# Substitutions in a minibinder against mycothiol acetyltransferase

The target was mycothiol acetyltransferase from Bacteroidota.

Target sequence: MNHFPPSALSIRPIRPAELPQLEEFLYQAVFVPEGEERPGREIVRLPELEVYYRDFGRREGDFCLVVENAPEFTDDEARLLGAVWIRVFDKAARGFGFVDEATPELSMSVLEGYRGRGLGTELLRAMLQKLAAGAYRQVSLSVDLDNYAYAWYQGFGFVQISSDGHSAIMLKRLS

Starting binder: FDYSKVTLEFLEFMAKRKGLTNDERFLEIKRRLLEDVENGKVDPDDPELFRKYMKAFMEVIKDKSAEENS

All structures and binding outcomes here were computed, not measured.

## Round 1: T7A, S65A

The design carrying T7A and S65A ranked better than the start and became the running best. Binder position 7, in helix 1, still only grazed target Leu46, and position 65, in helix 3, stayed against target Asp164. Elsewhere, binder Glu48 replaced binder Pro47 against the target's Pro47, and binder Phe1 left target Arg45. Alanine may have steadied the helices, but neither substitution was tested alone.

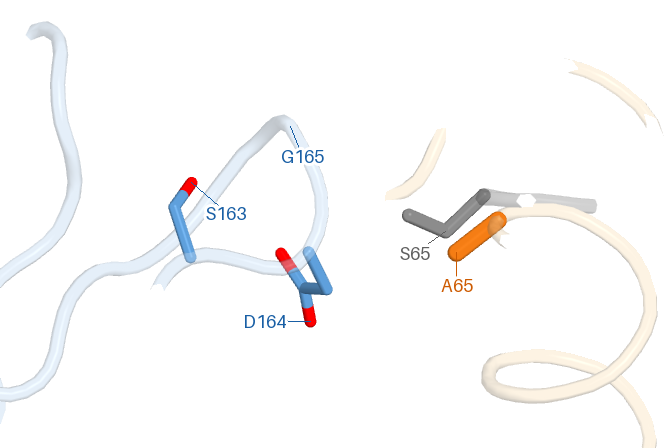
S65A, with the old side chain in gray, the new in orange, and target Ser163, Asp164 and Gly165 in blue. Throughout, dashed lines are the polar contacts of just the one model drawn; the text goes by what most predictions agree on, which may be fewer bonds.

## Round 2: V6I, K16R

V6I with K16R was predicted to weaken binding and was dropped. In helix 1, Ile6 met the same target residues as valine had: Glu42, Ile43 and Leu46. Binder Lys16 had rested against target Glu36, which arginine hardly reached. Either that loosening or the extra bulk at position 6 could have been responsible.

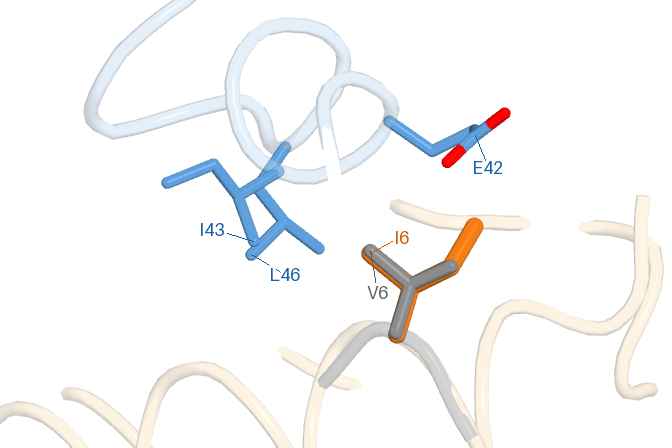
V6I beside target Glu42, Ile43 and Leu46.

## Round 3: F13I, M54S

F13I and M54S came out far behind in the prediction, and the variant could not be placed reliably. Binder Phe13 had covered a nonpolar patch of target Val30, Val32 and Pro39, while binder Met54 lay against target Glu48. Both replacements were smaller, so they probably buried less surface.

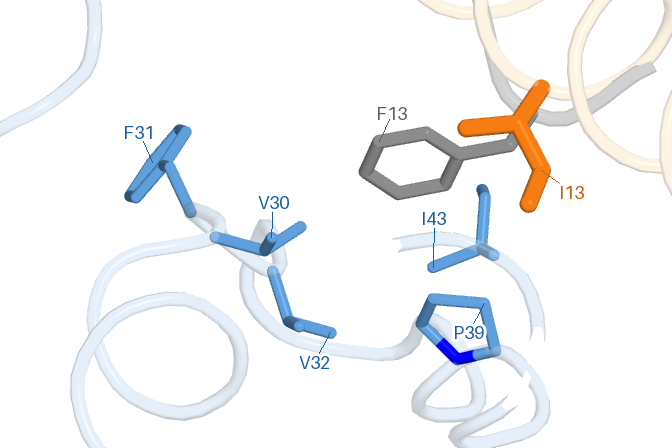
F13I among target Val30, Phe31, Val32, Pro39 and Ile43.

## Round 4: E9R, F10P, R17Y

Together, E9R, F10P and R17Y ranked far worse, leaving the binder's position uncertain. Binder Glu9 had hydrogen-bonded to the backbone of target Gly40, and binder Phe10 had nestled against target Ile43, Leu46 and Leu49. Binder Arg17 had lain along target Phe31 and Pro33 and formed salt bridges to Asp144 and Asp146. Tyrosine lacks that charge, and proline probably distorted helix 1, so several causes were plausible.

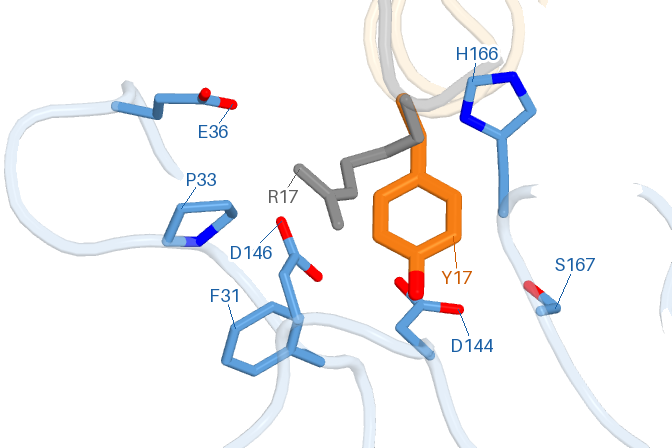
R17Y, laid onto the earlier design's pose, near target Phe31, Pro33, Asp144 and Asp146.

## Round 5: E9R, I61K, A65L

Predicted binding was far weaker with E9R, I61K and A65L, and no dependable complex emerged. Binder Glu9 had sat against target Pro39, and binder Ile61 and Ala65 against target Asp164. A lysine near that aspartate might look attractive, but any benefit was apparently outweighed, perhaps by crowding there or by the charge reversal at position 9.

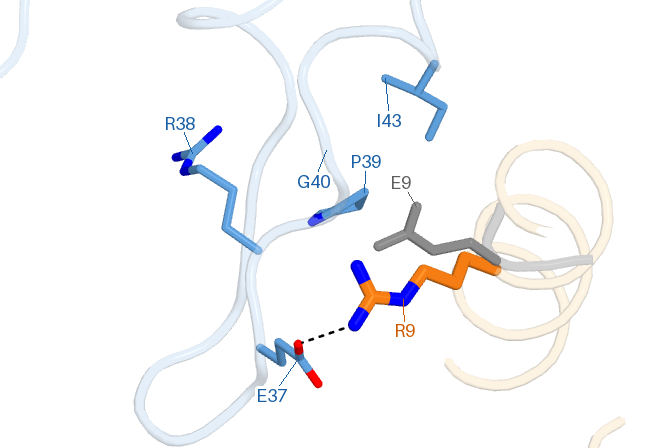
E9R alongside target Arg38, Pro39 and Gly40.

## Round 6: Y3F, K52P

Y3F plus K52P ranked about the same as the running best and was not kept. Binder Tyr3 had skimmed target Arg45 and Leu46, whereas phenylalanine settled against Arg45. Binder position 52 made no lasting target contact in either form. Proline there seemed tolerated despite lying in helix 3.

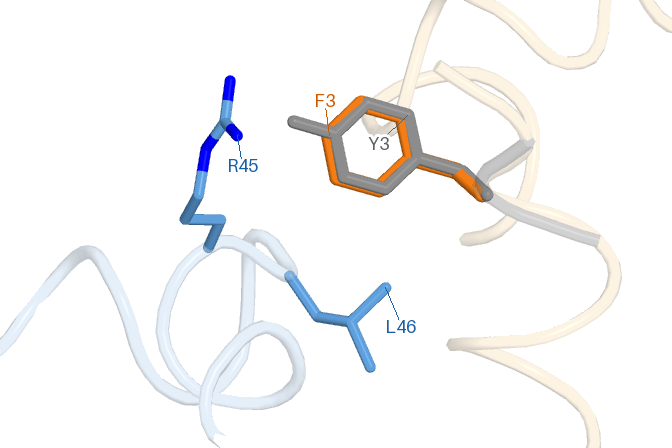
Y3F next to target Arg45 and Leu46.

## Round 7: F10K, R17A

F10K and R17A were predicted to diminish binding sharply. The binder adopted a different pose: its Lys10 left the Ile43, Leu46 and Leu49 patch for target Phe96 and Ser167, while its Ala17 landed on target Ile43. Putting a charge into a hydrophobic contact while removing the arginine's salt bridges probably made the original arrangement unfavorable.

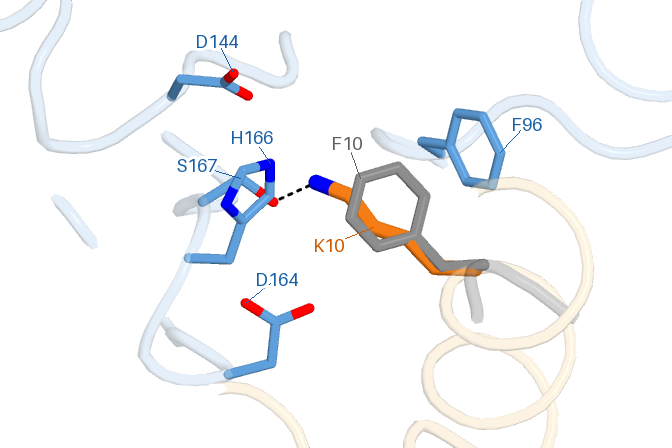
F10K, with the old binder laid onto the new pose, near target Phe96, His166 and Ser167.

## Round 8: R17M, E48S

The pair R17M and E48S ranked far worse. Binder Met17 preserved the packing against target Phe31 and Pro33 and the backbone hydrogen bond to His166, but lost the salt bridges to Asp144 and Asp146. Binder Ser48 also let go of target Pro47. New contacts, including a salt bridge from binder Lys16 to target Glu36, did not compensate. This suggested that position 17 needed charge as well as shape, although E48S may have contributed.

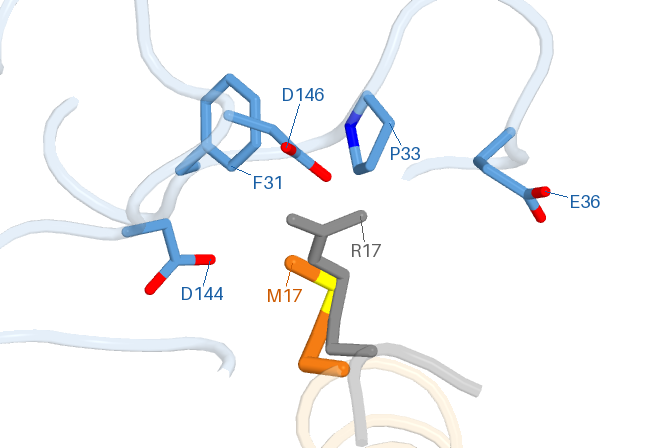
R17M with target Phe31, Pro33, Asp144 and Asp146.

## Round 9: F10L, G19A, R51P

With F10L, G19A and R51P, the design fell far behind in the prediction and had no trustworthy placement. Leucine may have underfilled the space that binder Phe10 occupied beside target Ile43, Leu46 and Leu49. The other substitutions carried backbone risks: alanine restricted a loop glycine at the edge of target His166, and proline entered helix 3 opposite target Pro47.

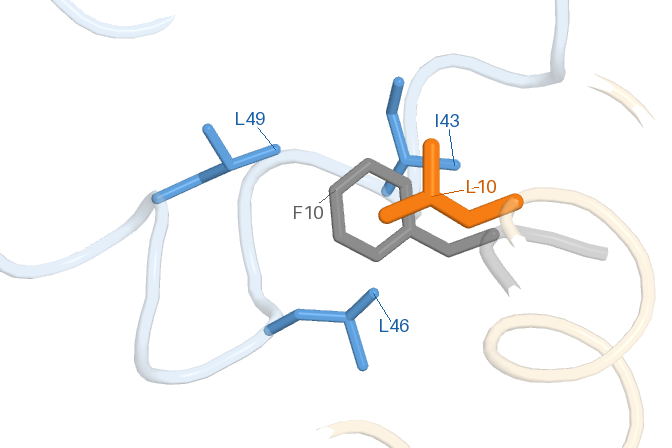
F10L facing target Ile43, Leu46 and Leu49.

## Round 10: E48R, R51S, I61V

E48R, R51S and I61V were predicted to boost binding, and all were carried forward. Binder Glu48 had sat near the like-charged target Glu50; arginine removed that pairing, though it only brushed target Pro47. Binder position 51 traded packing against that proline for a serine hydrogen bond to target Glu48. Binder Val61 stayed on target Asp164, while binder Met58 slipped off target Phe96. A better polar match along helix 3 was a likely explanation, with individual contributions unresolved.

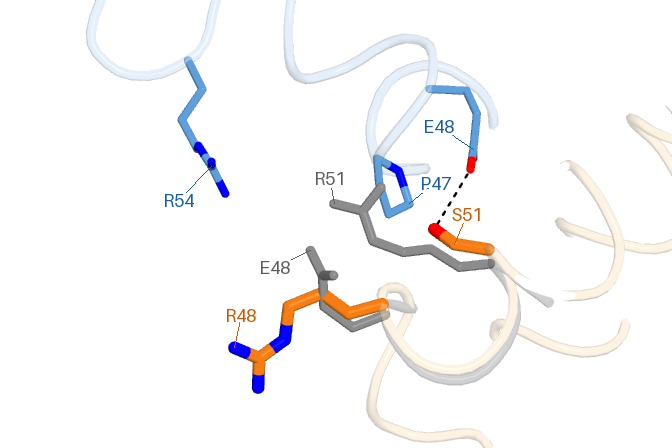
R51S and E48R opposite target Pro47, Glu48 and Arg54.

## Round 11: E9K, R17F

E9K combined with R17F ranked far worse than the new running best, with no reliably modelled complex. Binder Arg17 had by then been pairing with target Glu36 as well as Asp144 and Asp146, which phenylalanine could not do. Lysine at binder position 9 also could not accept a hydrogen bond from the backbone of target Gly40, as glutamate presumably had.

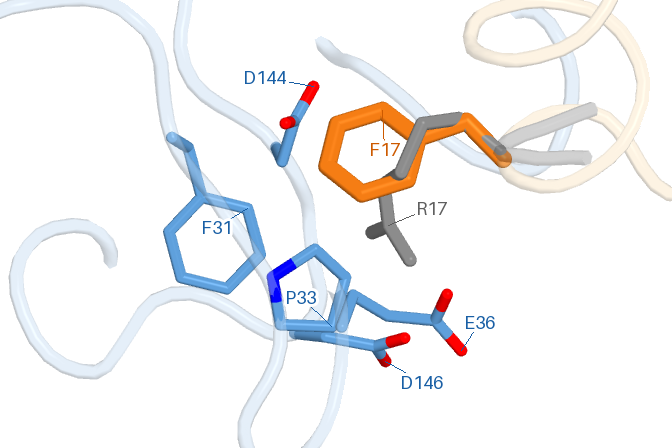
R17F amid target Phe31, Pro33, Glu36, Asp144 and Asp146.

## Round 12: Y3F, M54I

Predicted binding was essentially unchanged by Y3F and M54I, so the running best stood. Binder Tyr3 already leaned on target Arg45, and phenylalanine did likewise, again suggesting that the hydroxyl mattered little. Binder Ile54 kept methionine's contact with target Glu48, and binder Met58 returned to target Phe96 without a net gain.

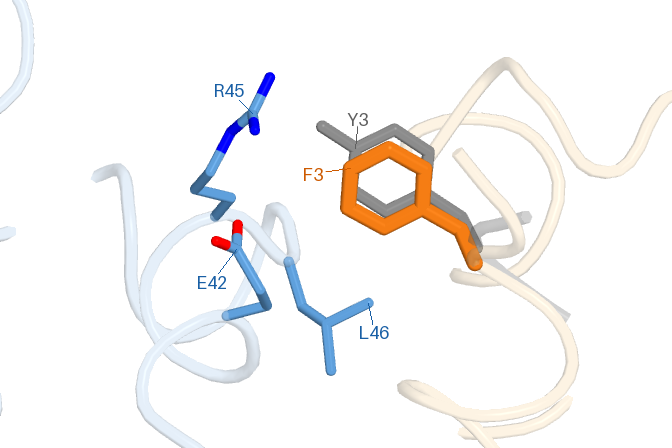
Y3F near target Glu42, Arg45 and Leu46.

## Round 13: F13E, A65Y

F13E and A65Y were predicted to weaken binding greatly, and the binding geometry was left unresolved. Glutamate at binder position 13 would have pressed a charge against target Val30, Val32 and Pro39, probably a costly exchange for an aromatic ring. Tyrosine may also have been too large where binder Ala65 met target Asp164.

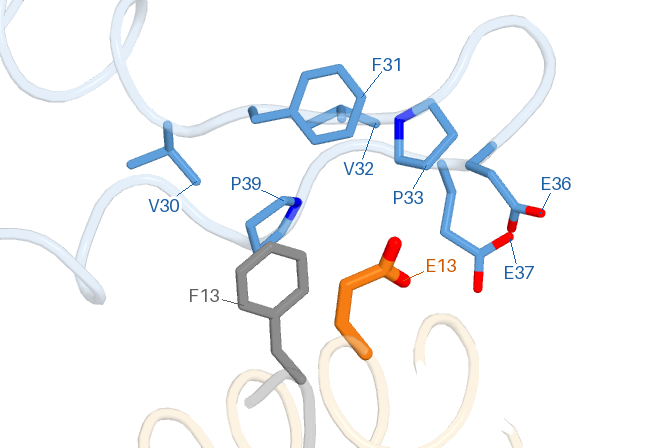
F13E beside target Val30, Val32, Glu36 and Pro39.

## Round 14: F13Y, R17E

The variant with F13Y and R17E came out far behind in the prediction. It gave no dependable pose, but the earlier contacts suggested that binder Glu17 would be repelled by target Asp144 and Asp146. Binder Tyr13 would have brought a hydroxyl to the patch around target Val30 and Val32, an effect inseparable here from the charge reversal.

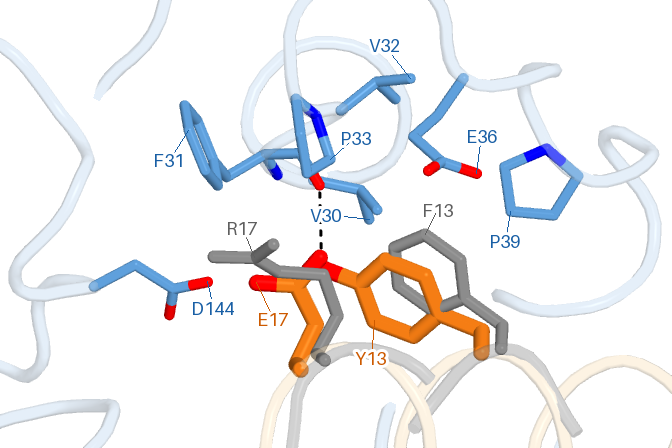
R17E and F13Y with target Val30, Phe31, Val32, Pro39 and Asp144.

## Round 15: F1V, M54I

F1V with M54I ranked better and became the running best. Binder Val1, in the terminal loop, kept phenylalanine's contact with target Glu42, while binder Ile54 now reached target Leu46 as well as Glu48. Binder Ser51 gained packing against target Pro47, and binder Met58 against target Phe96. Helix 3 seemed better seated, but M54I had brought no gain alongside Y3F, so the benefit may have depended on F1V or on the combination.

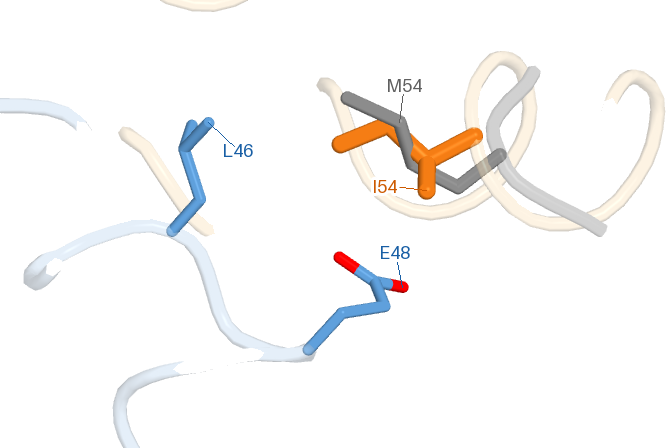
M54I against target Leu46 and Glu48.

## Round 16: A7I, F13W, R17N

A7I, F13W and R17N made predicted binding far weaker, and the binder could not be positioned with confidence. Asparagine at binder position 17 was uncharged and probably too short for target Asp144 and Asp146. Binder Trp13 may have overfilled the site at target Val30, Val32 and Pro39, and binder Ile7 added bulk where alanine had just grazed target Leu46.

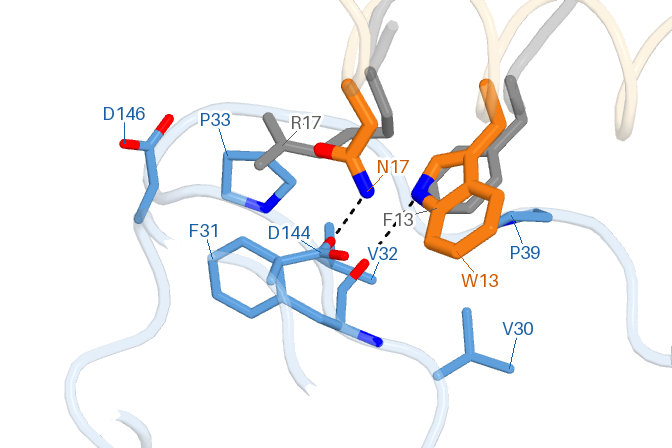
R17N and F13W among target Val30, Val32, Pro39, Asp144 and Asp146.

## The final design and what this target wants

The best design overall came from round 15. It carried F1V, T7A, E48R, R51S, M54I, I61V and S65A, ranked far better than the start, and had a confidently predicted interface.

Final binder: VDYSKVALEFLEFMAKRKGLTNDERFLEIKRRLLEDVENGKVDPDDPRLFSKYIKAFMEVVKDKAAEENS

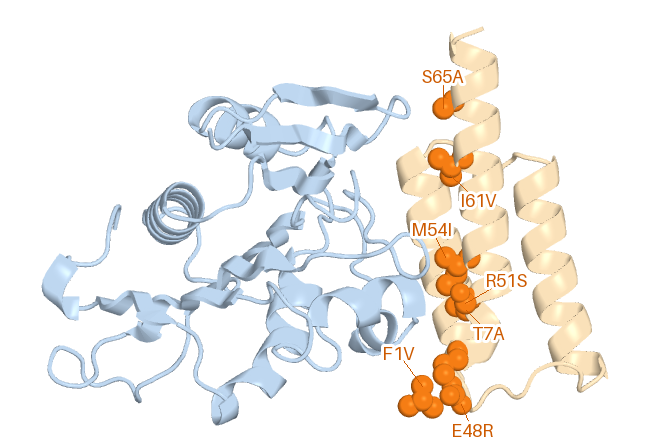
The final complex, with the target pale blue, the binder pale orange and side chains that differ from the start as orange spheres.

The predictions favored keeping the core of helix 1: binder Phe10 against target Ile43, Leu46 and Leu49, binder Phe13 against target Val30, Val32 and Pro39, and a long, positive Arg17 reaching target Asp144 and Asp146. Around them, the binder retained Val6 against target Ile43 and Leu46, Glu9 at the backbone of target Gly40, and Lys18, never varied, paired with target Asp164.

Gains came with changes in helix 3 and at the periphery. The favored binder had a small hydrogen-bonding Ser51 for target Glu48, nonpolar Ile54 and Met58 for target Leu46 and Phe96, compact Val61 and Ala65 beside target Asp164, and no acid at position 48 near target Glu50.

The predictions disfavored designs that removed the positive charge at binder position 17, reversed the charge at 9, replaced phenylalanine at 10 or 13, or put a bulky residue at 65. Because substitutions always came in groups, these preferences remained inferences about each position.